Designing a minibinder against a bacterial DUF1841 family protein

The target is a bacterial DUF1841 family protein.

Target sequence: MHYDPFEVPDPKSWLALDEQERLDLTRDYHRRARIRVPNGAEELHALFHTVVETQIALGDATPAQRTAKRLMDEGLDRHEAIHAIGSVLAEHIHDLMTKPHPSGNRNPAYFAALENLTAESWRQSG

Starting binder sequence: SSIKEKIIKFFIQILIFLIQAILNPENREVLESLLDRLERLKRKVEEFIEEIEEDEDDDDDDDEEYIEFLEDFLGQIDGAIEWIEELIEELD

This is the structural model for those sequences.
Amino acid sequence: MHYDPFEVPDPKSWLALDEQERLDLTRDYHRRARIRVPNGAEELHALFHTVVETQIALGDATPAQRTAKRLMDEGLDRHEAIHAIGSVLAEHIHDLMTKPHPSGNRNPAYFAALENLTAESWRQSG
Amino acid sequence: SSIKEKIIKFFIQILIFLIQAILNPENREVLESLLDRLERLKRKVEEFIEEIEEDEDDDDDDDEEYIEFLEDFLGQIDGAIEWIEELIEELD
Repeated sequence: MHYDPFEVPDPKSWLALDEQERLDLTRDYHRRARIRVPNGAEELHALFHTVVETQIALGDATPAQRTAKRLMDEGLDRHEAIHAIGSVLAEHIHDLMTKPHPSGNRNPAYFAALENLTAESWRQSG
Repeated sequence: SSIKEKIIKFFIQILIFLIQAILNPENREVLESLLDRLERLKRKVEEFIEEIEEDEDDDDDDDEEYIEFLEDFLGQIDGAIEWIEELIEELD
């Protein structure tokens, strides 16, 4: 199996891989595409690709698949859509790690952020 | 540096655990396994801090900065444990 963020991976094949295999595929893409990231950021970049692609492959279990489709309908290419979704996830994880809160299932907040994400808001934030 | 590479691997590990909790917030078995894995990660980080402290090579001023980062990271591991414990309590 070969990873290309501009093409949708087969969901069954993607989900059949273990996490390390997914990381290896995404790392190999970034290496082949000669994407240069700051020292130490290559692994984090690959991780977020694997996670977003896995959520998309899970179909309707998360909003990720329909969000990616919506962002592409609004003018992003697929690679940009993955990055936009990844940014929402990264902010959500950062909030989990840094903010005191009463706790509880924070998935509704993460899912709502995905539903509110637009190509315009992505372009303006970056 | 091999210290920086190890720190990045620790950080990747906690991200994986948090993502699994995000995707499985009502699965007690997964959440309990994540607590055990977080406790093991905490011990690995504590052991790594001790390894850095035992290497008294004065040629690398960055060791103290790495140790401070790792000690803050232990606090983040504790926060993740507390969050997952509260997810489990909500199942009851």

All structures and binding outcomes here are predictions from modeled target and binder complexes, not measurements.

Q: What happens when the starting binder takes L23T, N24Y and G79N?

A: The mutant is expected to be a stronger binder and becomes the parent sequence. In binder helix 3, Asn79 hydrogen-bonds to the target's Met97 backbone and His101, where glycine made no lasting contact. In helix 1, Thr23 only grazes target Gln55, which leucine lay against, while loop residue Tyr24 brushes target Leu58. The new hydrogen bonds plausibly help, but no substitution is tested alone.

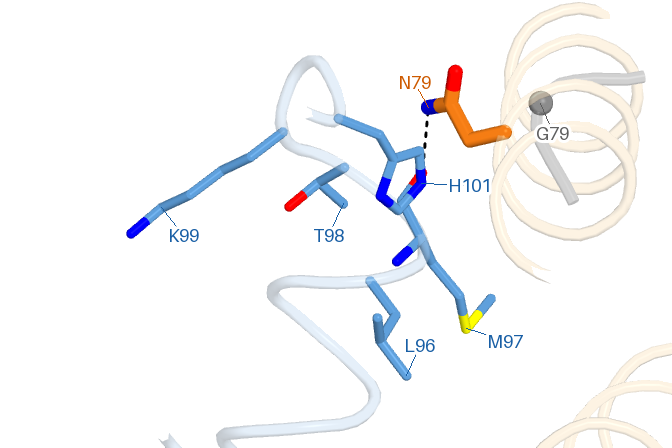
G79N near Met97 and His101, with the old side chain in gray, the new in orange and target residues in blue. Here and below, any dashes link polar atoms that lie close in one sampled model; only those that persist from model to model count as bonds in the text.

Q: How about I22W, Q76E and A80L?

A: A far weaker binder is expected, and the parent sequence stays. No reliable complex emerges, so only the old contacts offer clues. Binder Ile22 nestles among target His92, Ile93, Leu96 and Tyr110, where tryptophan may be too large. Glu76 would also bring charge to the target's nonpolar Met97, and Leu80 would add bulk near its His101.

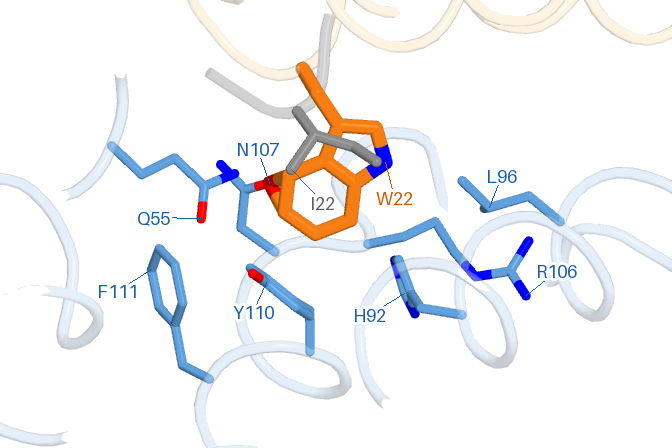
I22W with target His92, Leu96, Asn107 and Tyr110.

Q: What do F11M, P25A and N79F do?

A: The mutant is expected to bind about as well, and it is not kept. Binder Met11 loses phenylalanine's contact with target Met97, while Ala25, like proline, just skims target Asn107. Phe79 gives up asparagine's hydrogen bonds but rests against target His101 and Pro102, so ring contact may offer some compensation.

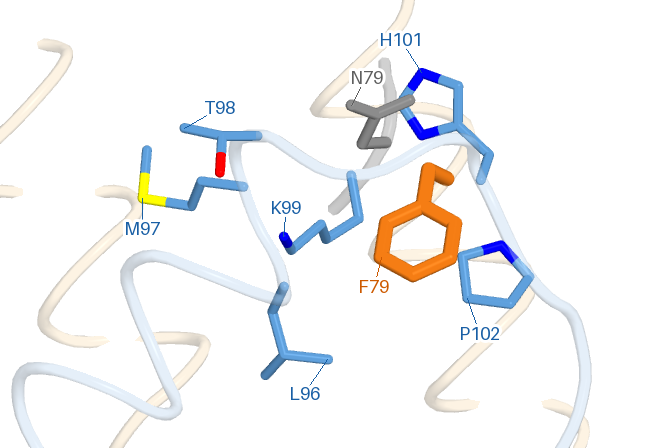
N79F with target Met97, His101 and Pro102.

Q: And N79F together with T23S and E86D?

A: This is expected to be a much weaker binder and is dropped, with no dependable model of the complex. Binder Thr23, near target Gln55 and Leu58, loses a methyl group, and Glu86, against target Ser103, is shortened. Since N79F was tolerated in the previous mutant, its companions or the combination may be responsible.

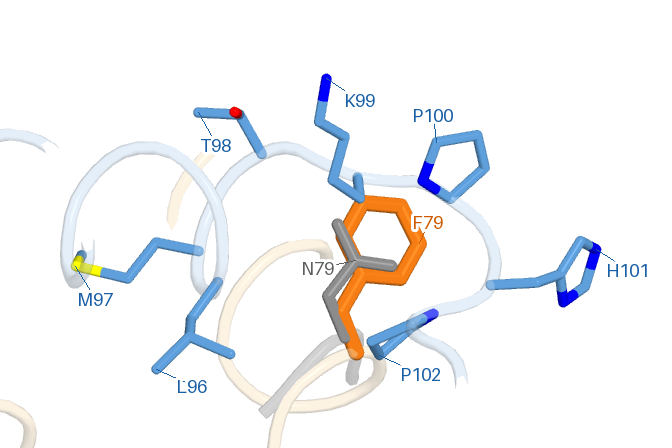
N79F beside target residues Leu96 through Pro102.

Q: What follows from F11L, I12V and N79S?

A: We expect a weaker binder, so the parent sequence stands. All three side chains shrink. Binder Leu11 no longer reaches target Met97, Val12 keeps target Glu43 but loses Leu44, and Ser79 lacks asparagine's hydrogen bonds. These losses may add up along the interface.

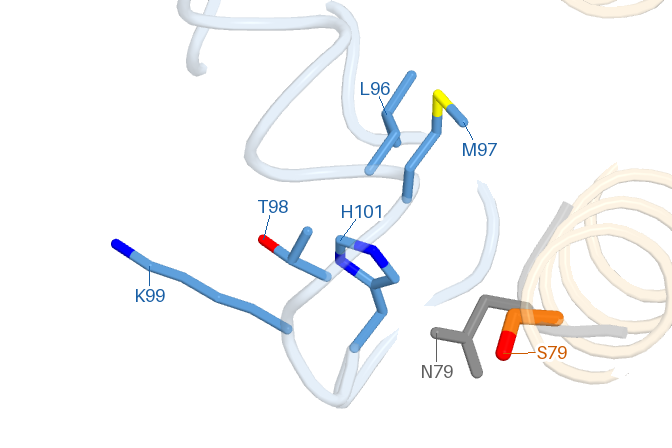
N79S with target Met97 and His101.

Q: What if N79S comes with I19V and I22L?

A: Little change in binding is expected, and the mutant is set aside. Binder Val19 holds target Val51 and Ile93 but loses Leu47. Leu22 keeps most of isoleucine's neighbors, though not target Tyr110. Ser79 again lacks the hydrogen bonds, so they appear dispensable here, perhaps offset by a new one from binder Gln20 to target Glu19.

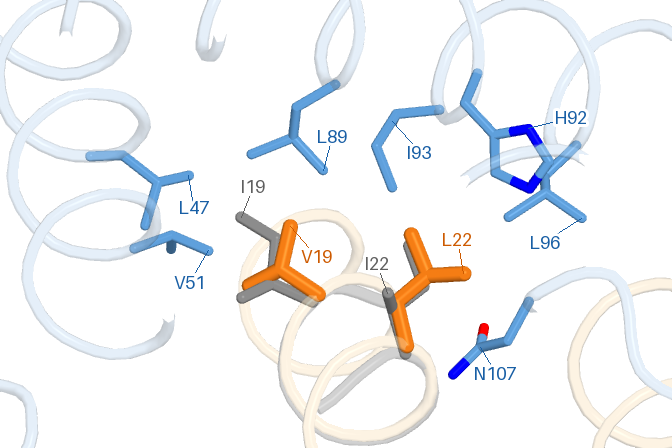
I22L and I19V with target Leu47, Val51, His92, Ile93 and Leu96.

Q: What does E90T do alone?

A: It is expected to leave binding about the same and is not adopted. Near the end of binder helix 3, Glu90 lies against target Gly104 and Asn105 and hydrogen-bonds to the latter's backbone. The shorter threonine loses this hold, suggesting that the link to this target loop is not essential.

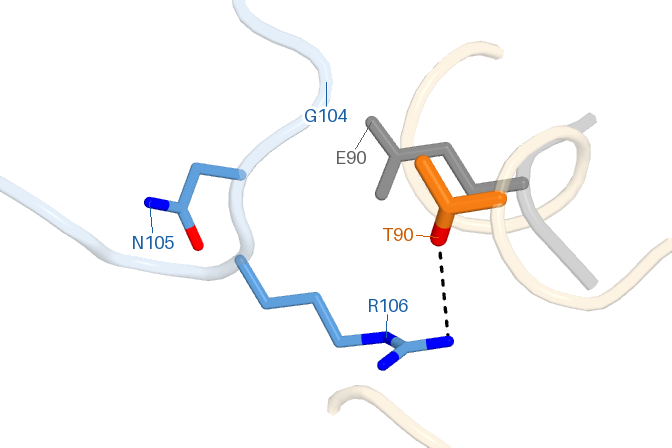
E90T with target Gly104, Asn105 and Arg106.

Q: And W83F alone?

A: This mutant is expected to be a stronger binder, making it the new parent sequence. In binder helix 3, tryptophan touches target Leu96 and His101, whereas phenylalanine keeps only Leu96. Binder Leu18 meanwhile gains contact with target Ile93. The smaller ring may let the helices settle better against this nonpolar surface, though the contacts alone do not establish that.

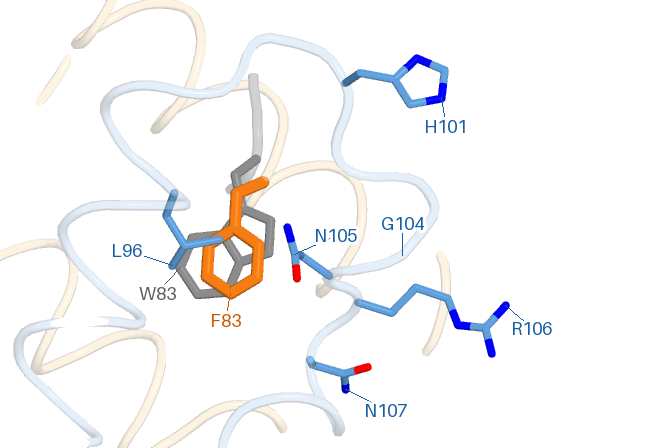
W83F with target Leu96, His101 and Asn107.

Q: How do T23Y, Q76L and L87T fare?

A: The expectation is a far weaker binder, with no trustworthy bound structure, and the mutant is discarded. In the parent sequence, Thr23 hydrogen-bonds to target Gln55, a geometry that the much longer tyrosine is unlikely to reproduce. Binder Gln76 lies against target Met97. Leu87 has no persistent target contact, but threonine there could destabilize the helix.

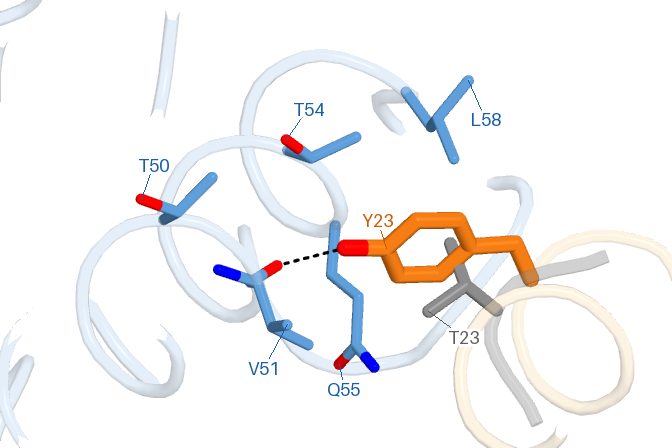
T23Y with target Val51, Thr54, Gln55 and Leu58.

Q: What about F11Y?

A: A comparable binder is expected, so Phe11 stays. In binder helix 1, tyrosine retains phenylalanine's contact with target Met97 and also reaches Leu44. The ring seems to suit these nonpolar neighbors, while the added hydroxyl brings no evident benefit.

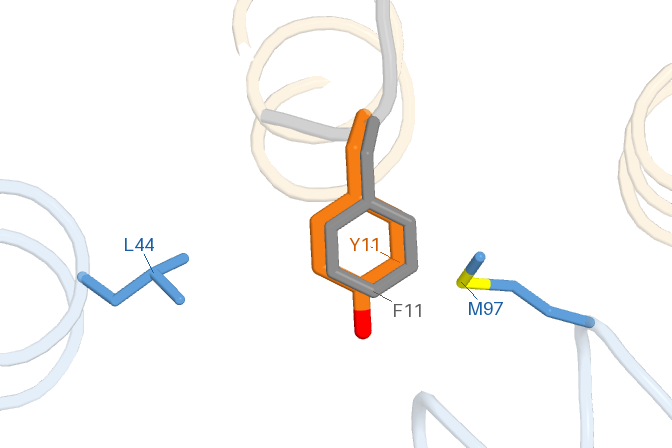
F11Y with target Leu44 and Met97.

Q: What comes of E5N and L15V?

A: The pair is expected to make a stronger binder, and both enter the parent sequence. Binder position 5 stays clear of the target. Leu15 rested on target Leu47, but the smaller Val15 meets Leu44, Leu47, Phe48 and Ile93. A compact side chain may seat more deeply in this hydrophobic patch, although an indirect effect of E5N cannot be excluded.

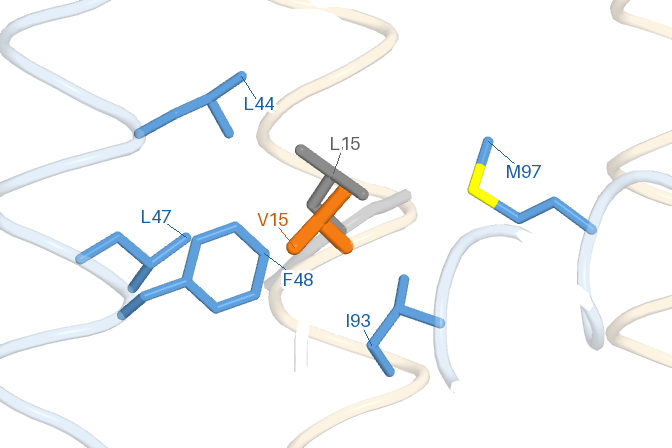
L15V with target Leu44, Leu47, Phe48 and Ile93.

Q: Next, what of Q76M, E82K and E86D?

A: Expected binding hardly moves, and the parent sequence is retained. Binder Met76 lies against target Met97, as glutamine did. Position 82 remains off the interface despite its charge reversal, and position 86 swaps a glancing contact with target Arg106 for one with Gly104.

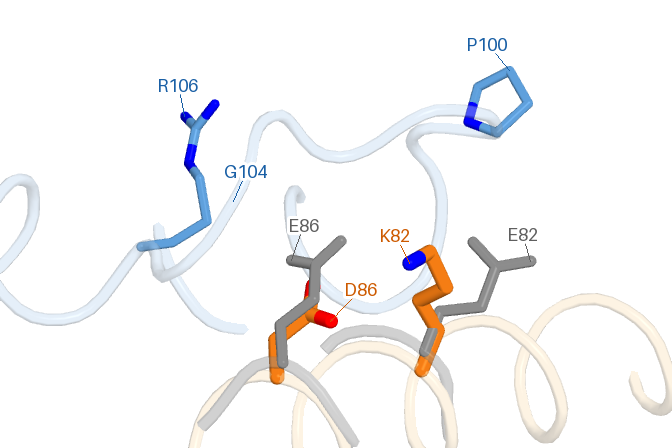
E86D and E82K with target Pro100, Gly104 and Arg106.

Q: What happens with V15I, N79W and E86Y?

A: This mutant is expected to be a weaker binder and is not carried forward. Binder Ile15 keeps target Ile93 and gains Met97 but loses Leu44, Leu47 and Phe48. Trp79 trades the hydrogen bond to target Met97 for contact with Leu96 and Pro102, and Tyr86 moves onto target Gly104 and Asn105. The added bulk may lift helix 1 from its hydrophobic patch.

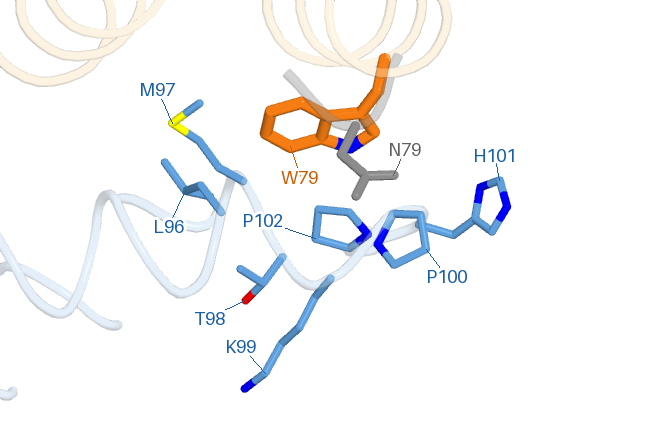
N79W with target Leu96, Met97 and Pro102.

Q: How about I14V, I22L and F83Y?

A: We expect neither a stronger nor a weaker binder, and none is kept. Binder Val14 still touches target Met97, and Leu22 preserves contact with target His92, Asn107 and Tyr110. Tyr83 stays against target Leu96 and hydrogen-bonds to Asn107 while losing Arg106. These conservative substitutions seem to maintain the fit.

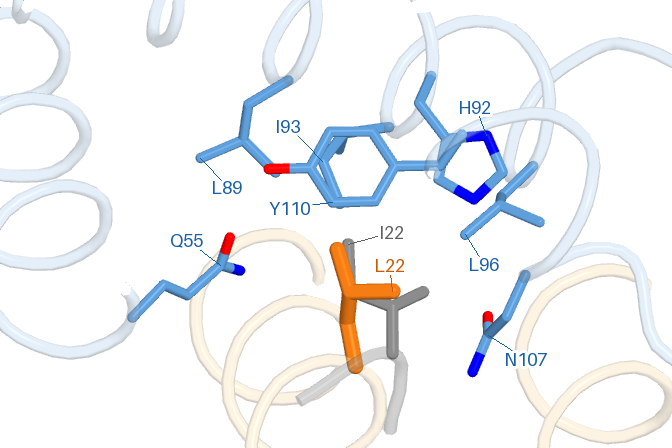
I22L with target His92, Asn107 and Tyr110.

Q: And I22K, A80V and E82R?

A: A much weaker binder is expected, with no credible complex, so the parent sequence remains. Lys22 would put a charge where binder Ile22 meets target His92, Asn107 and Tyr110. Val80 adds bulk near target Leu96, while position 82 was out of contact. As with I22W, binder Ala80 is enlarged too, so the two positions cannot be judged separately.

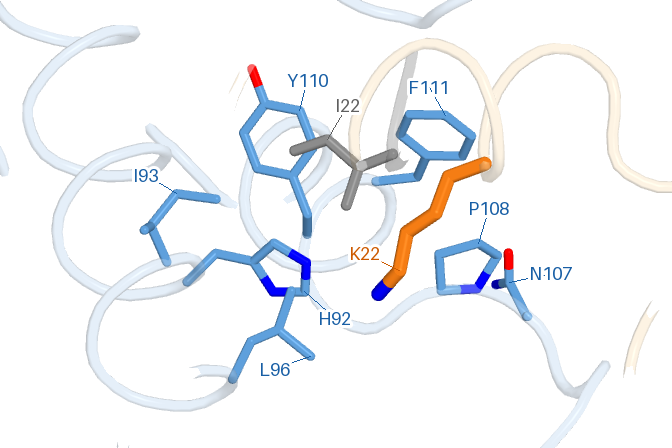
I22K with target His92, Leu96, Asn107 and Tyr110.

Q: What does E86D do by itself?

A: It is expected to give a similar binder and is not taken up. Binder Glu86 only skims target Arg106, while aspartate settles against Gly104. This tolerance makes T23S a likelier suspect in the earlier T23S, N79F and E86D mutant, though the parent sequence has since changed.

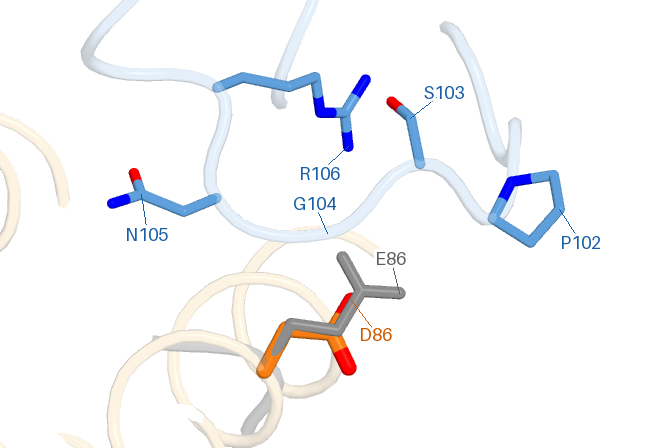
E86D with target Gly104, Asn105 and Arg106.

Q: What do I16R, Q76M and E90D bring?

A: The mutant is expected to be a stronger binder, and all three are kept. Binder Arg16 retains isoleucine's contact with target Leu47 and adds a salt bridge to target Glu19. Met76 stays against target Met97, and Asp90 hydrogen-bonds to target Asn105, where glutamate only grazed Arg106. Q76M was part of a neutral mutant earlier, so the new polar links are the likelier contributors.

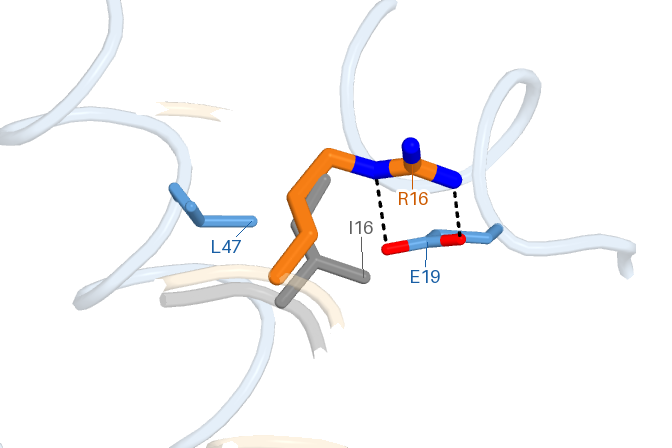
I16R with target Glu19 and Leu47.

This last mutant is the best overall and is expected to be a far stronger binder than the starting design. It carries E5N, L15V, I16R, L23T, N24Y, Q76M, G79N, W83F and E90D.

Final binder sequence: SSIKNKIIKFFIQIVRFLIQAITYPENREVLESLLDRLERLKRKVEEFIEEIEEDEDDDDDDDEEYIEFLEDFLGMIDNAIEFIEELIEDLD

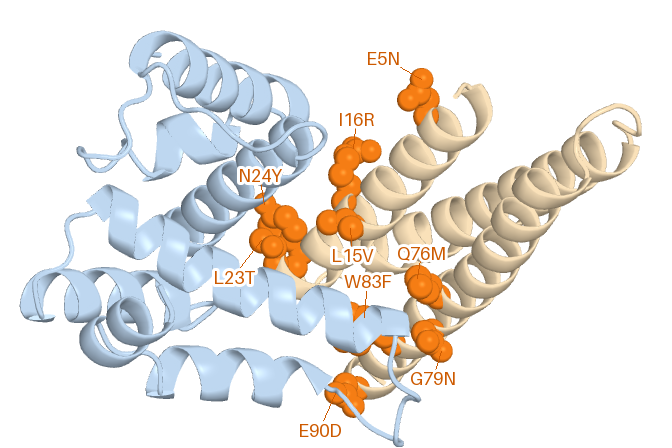
The final complex, with the target in pale blue, the binder in pale orange and side chains that differ from the start as orange spheres.

So what does this target want? The predictions favor a closely fitted nonpolar core. Binder Phe11, Ile12, Ile14, Val15, Leu18, Ile19 and Ile22 in helix 1 cover target Leu44, Leu47, Phe48, Val51, Ile93, Leu96 and Met97, joined by Met76 and Phe83 from helix 3. They favor compact valine at binder position 15, isoleucine or leucine at 22, and phenylalanine over tryptophan at 83.

Around that core, they favor polar partners: binder Arg16 for target Glu19, Thr23 for Gln55, Asn79 for the Met97 backbone and Asp90 for Asn105. These come from combined substitutions, and the hydrogen bonds at binder positions 79 and 90 can be lost without a predicted cost in some mutants.

The predictions argue against great bulk or charge at binder position 22, enlarging Ala80, serine or tyrosine at 23, and glutamate or leucine at 76. Each appears only alongside other substitutions, so these are cautions rather than individually established effects.